Fitting a nanobody to an Enterococcus faecalis thioredoxin family protein

How does a binder cover a surface that is partly oily and partly polar? This site, on a thioredoxin family protein from Enterococcus faecalis, mixes leucine, isoleucine and valine with glutamine, lysine and threonine across helices and loops. Burying hydrocarbon pays, but polar groups that lose their water need new partners.

Target: MNTFTETNLDTALANTEQPKIIYFSKEGCPDCDKMNQFLTENETMLTYPVQKIELTKEKNQTKLIQLLSQHNIKTVPSFLLIKNQKRQKVELKKTKNSIQFLRLNQD

Starting nanobody: QVQLQESGGGLVQAGGSLRLSCAASGSISSINVMGWYRQAPGKQRELVAVILSFFDYAADSVKGRFTISRDNAKNTVYLQMDSLRPEDTAVYYCNALKGSYGLQNYWGQGTQVTVSS

Numbering runs sequentially along each chain, without an antibody scheme. Every structure here is computed, and every outcome is judged from those models rather than measured. Each step alters the current lead, the best design so far.

Step 1. Would F55L, in the binder's CDR2 loop, beat the starting design? Prediction: probably not; it falls far short. Binder F55 lies against target K26, L55, T56 and Q61, whereas the leucine variant cannot be placed reliably. Leucine is hydrophobic too, so the ring's flat shape may be what matters.

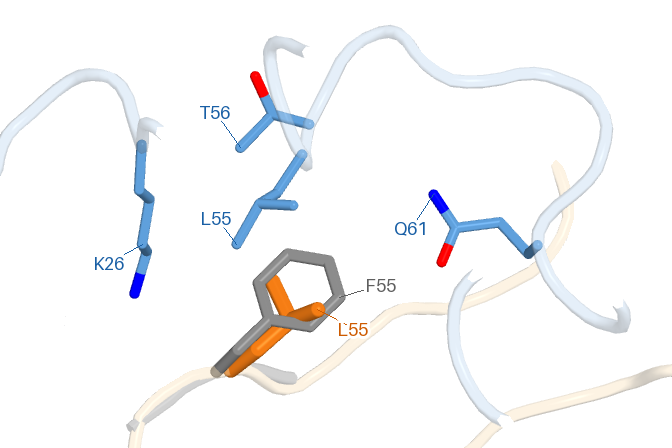
F55L near target K26, L55, T56 and Q61, with the old side chain gray, the new one orange and target residues blue. Each close-up shows one of several predicted models, with close polar atoms joined by dashes; the text counts only contacts that most of the models share.

Step 2. Do N32H in CDR1, with S53Q and Y57R in CDR2, help or harm binding? Prediction: they harm it greatly. In the lead, N32 hydrogen-bonds to target S69, S53 grazes target K74, and Y57 rests on target Q61. The variant has no dependable fit, and we cannot single out a culprit.

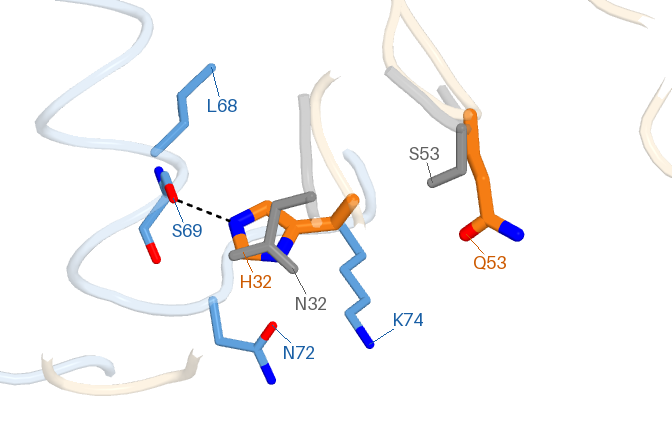
N32H and S53Q near target L68, S69, N72 and K74.

Step 3. Does F55I, with K98R and N105D in CDR3, make the association less stable? Prediction: yes, much less stable. The variant's position on the target is uncertain. Neither K98 nor N105 has a steady contact to lose, so suspicion falls on removing the ring, as in step 1.

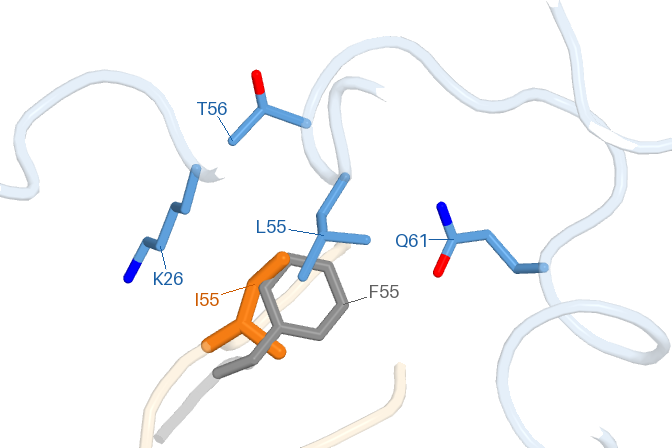
F55I near target K26, L55, T56 and Q61.

Step 4. Does G99K in CDR3 favor or disfavor binding? Prediction: it favors binding. Glycine only brushes target S69 and Q70, while lysine lies against Q70. Its long chain plausibly adds contact while leaving the charged tip in water. Although binder N32 loses its hydrogen bond to target S69, this becomes the current lead.

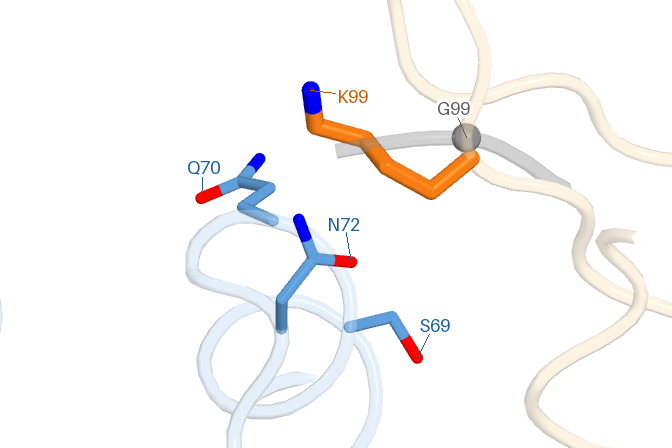
G99K near target S69, Q70 and N72.

Step 5. What does F55L do to the interaction now that K99 is present? Prediction: it loosens it greatly. Leucine keeps contact with target L55 but gives up K26, T56 and Q61. Binder S53 gains a hydrogen bond to the target K74 backbone and F54 reaches target L68, apparently too little compensation.

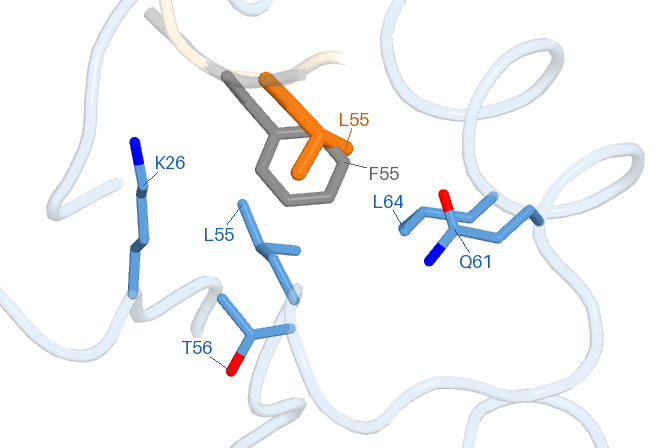
F55L beside target K26, L55, T56, Q61 and L64.

Step 6. Would I28T in CDR1, with F55Y and N105E, beat the current lead? Prediction: most likely, yes, and all three carry forward. Tyrosine keeps the ring's contacts and adds hydrogen bonds to target Q61 and the target L55 backbone. Binder T28, like I28, makes no steady contact, and E105 merely skims target Q66. Elsewhere, binder N32 hydrogen-bonds to target N72, and L97 meets target S69. Tyrosine's hydroxyl is an attractive explanation, but this step does not isolate it.

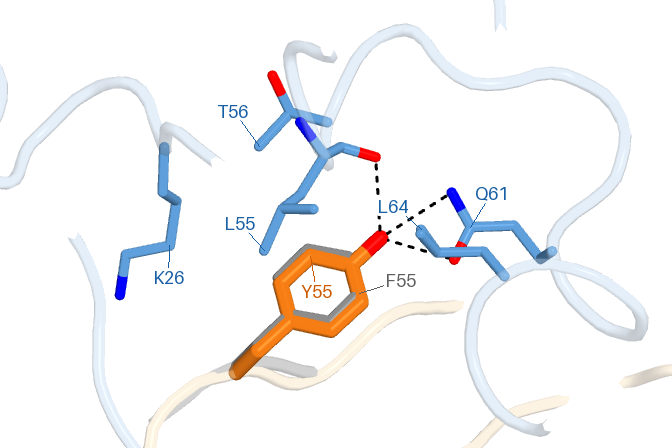
F55Y near target K26, L55, T56, Q61 and L64.

Step 7. Does F54N in CDR2 help or harm binding? Prediction: it harms it severely. Binder F54 nestles against the target's I73, K74, T75 and V76 loop and makes a backbone hydrogen bond with target K26. With asparagine, no trustworthy arrangement emerges. A small polar amide probably cannot replace that broad nonpolar surface.

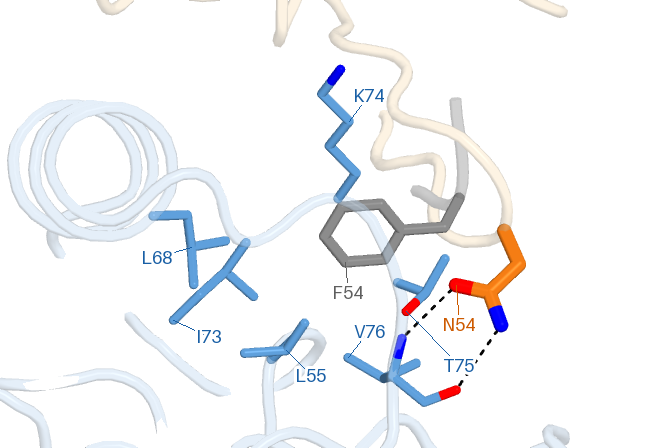
F54N near target L55, L68 and the I73–V76 loop.

Step 8. Does Y55N make the association less stable? Prediction: yes, it becomes less stable. Asparagine still touches target K26 and L55 and hydrogen-bonds to K26, while binder F54 gains target L68. But the T56 and Q61 contacts and tyrosine's hydrogen bonds disappear, suggesting that polarity needs the ring's reach.

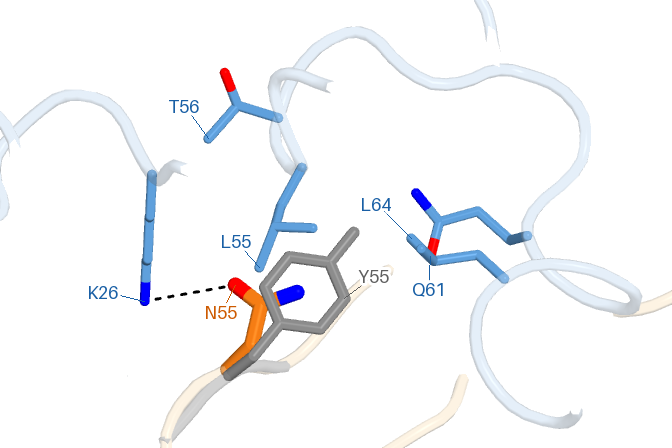
Y55N near target K26, L55, T56, Q61 and L64.

Step 9. Does F54R favor or disfavor binding? Prediction: it strongly disfavors it. The ring's fit against target I73 through V76 gives way to an unresolved placement. Arginine is large, but burying its charge beside isoleucine and valine is probably costly.

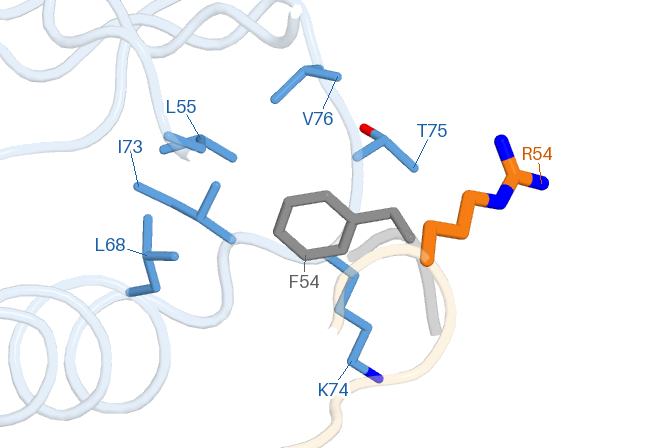
F54R near target L55, L68 and the I73–V76 loop.

Step 10. What do L52I, F54I and Y55D, all in CDR2, do to the interaction? Prediction: they loosen it drastically. Binder L52 only grazes target I65 and L68 in the lead, but both neighboring rings have extensive contacts. The variant finds no convincing fit. Losing the rings is the likely cause, though their shares cannot be separated.

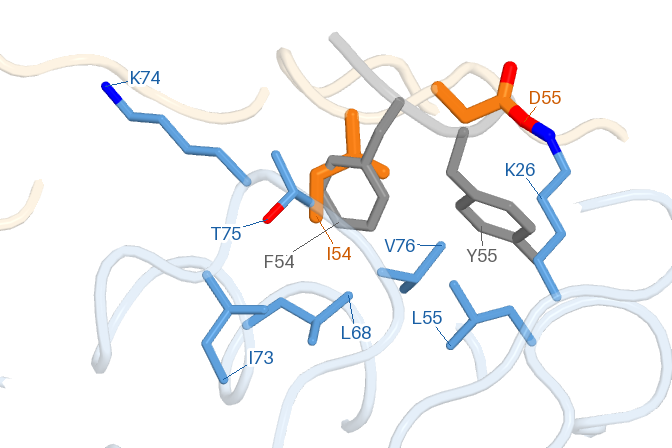
F54I and Y55D near target K26, L55, L68 and the I73–V76 loop.

Step 11. Would V33A in CDR1 beat the current lead? Prediction: most likely, yes, and it becomes the new lead. Valine presses on target I65, while alanine hardly reaches I65 or S69. Yet binder L52 and Y55 now settle against I65, and F54 against target L68. Trimming one side chain seems to let its neighbors sit closer to the helix.

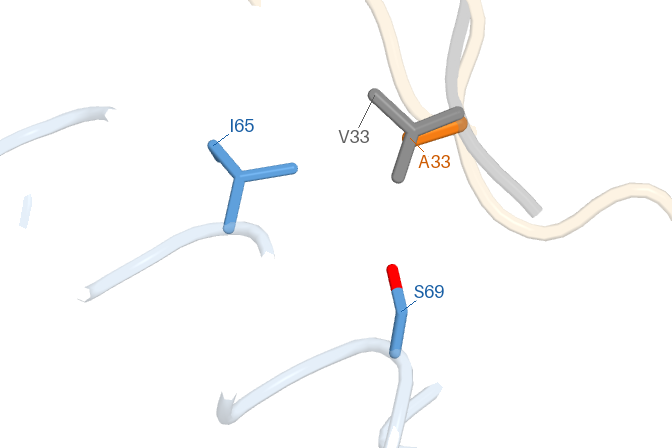
V33A near target I65 and S69.

Step 12. Do F54L, Y55F and K99L help or harm binding? Prediction: they harm it greatly. Binder L54 keeps the old contacts and adds target L55, and L99 touches target Q70 and N72 as lysine does. Binder F55 gains target L68 but loses K26, I65 and tyrosine's hydrogen bonds, while L52 leaves target I65 and L68. These losses may explain the result, but no substitution is tested alone.

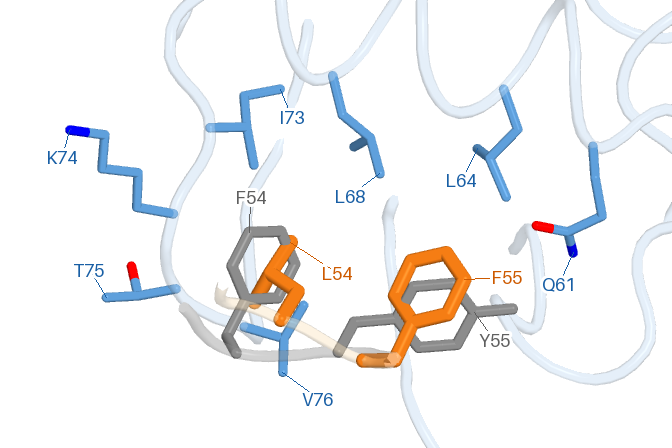
F54L and Y55F near target Q61, L64, L68 and the I73–V76 loop.

Step 13. Do A33V, L52N and Y57D make the association less stable? Prediction: yes, far less stable. No reliable complex emerges. Valine reverses step 11, asparagine puts a polar group where leucine covers target I65 and L68, and aspartate removes the ring beside target Q61. Any of them could contribute.

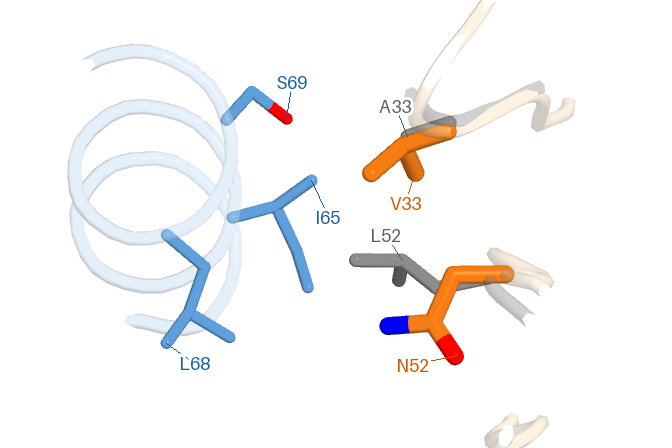
L52N and A33V near target I65, L68 and S69, with the variant overlaid on the earlier design's pose.

Step 14. Do S53R, Y55I and Y57H favor or disfavor binding? Prediction: they strongly disfavor it. Binder R53 still just skims target K74, and H57 keeps target Q61. Isoleucine retains target K26 and L55 but loses Q61, I65 and tyrosine's hydrogen bonds. Binder Y37 also loses its hydrogen bond to target T62. The clearest local damage is at binder position 55, though the other substitutions may contribute.

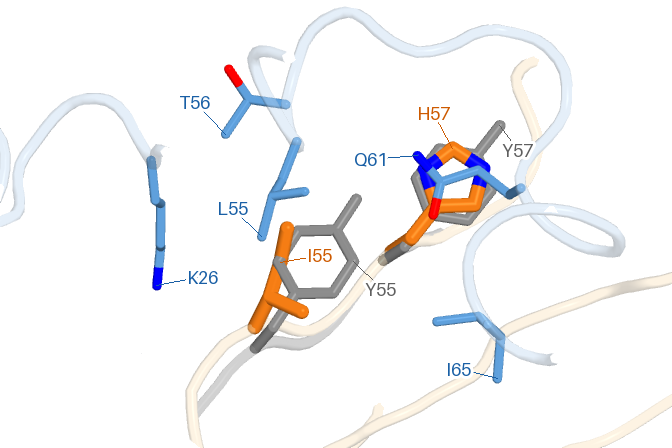
Y55I and Y57H near target K26, L55, T56, Q61 and I65.

Step 15. What does Y55A do to the interaction? Prediction: it loosens it. Alanine scarcely reaches target K26 and L55, and tyrosine's other contacts vanish. The penalty is milder than leucine's in steps 1 and 5, albeit against a different lead, and the contacts do not explain why.

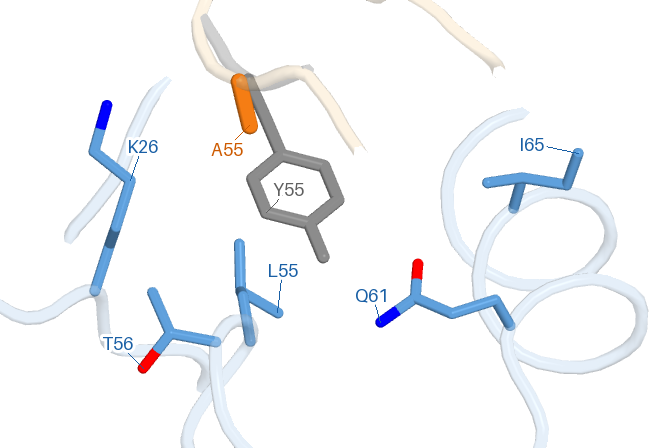
Y55A near target K26, L55, T56, Q61 and I65.

Step 16. Would L52G, F54S and Y57W beat the current lead? Prediction: probably not; they fall far short. The model cannot settle on a placement. Glycine and serine remove the hydrocarbon covering target I65, L68 and the I73–V76 loop, a plausible cause. Tryptophan's own effect beside target Q61 remains unknown.

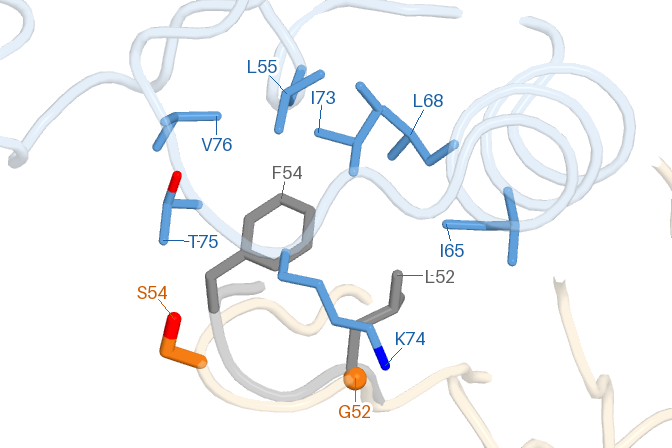
F54S and L52G near target L55, I65, L68 and the I73–V76 loop, with the variant overlaid on the earlier design's pose.

The best design is the lead from step 11, carrying I28T, V33A, F55Y, G99K and N105E. It is predicted to bind far better than the start, with a confidently modelled interface.

Final nanobody: QVQLQESGGGLVQAGGSLRLSCAASGSTSSINAMGWYRQAPGKQRELVAVILSFYDYAADSVKGRFTISRDNAKNTVYLQMDSLRPEDTAVYYCNALKKSYGLQEYWGQGTQVTVSS

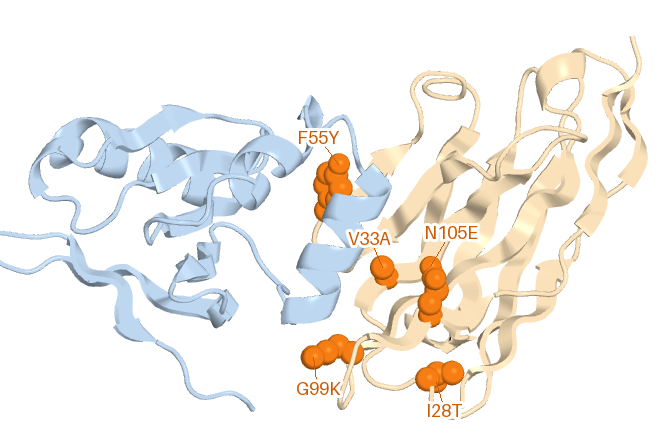
The final complex, with the target pale blue, the binder pale orange and side chains that differ from the start as orange spheres.

So what does this target want? The predictions favor neighboring aromatic rings in CDR2: F54 against target L68 and the I73–V76 loop, and Y55 against target K26, L55, Q61 and I65, with hydrogen bonds to Q61 and the L55 backbone. They also favor a small residue at binder position 33 and lysine over glycine at 99, beside target Q70 and N72.

Support comes from binder V50, L52, L97 and L103 along the helix, L47 and Y57 at target Q61, and hydrogen bonds from N32 and Y37, though none is tested alone. The models argue against polar or charged replacements for F54 and against aliphatic or small polar side chains at binder position 55.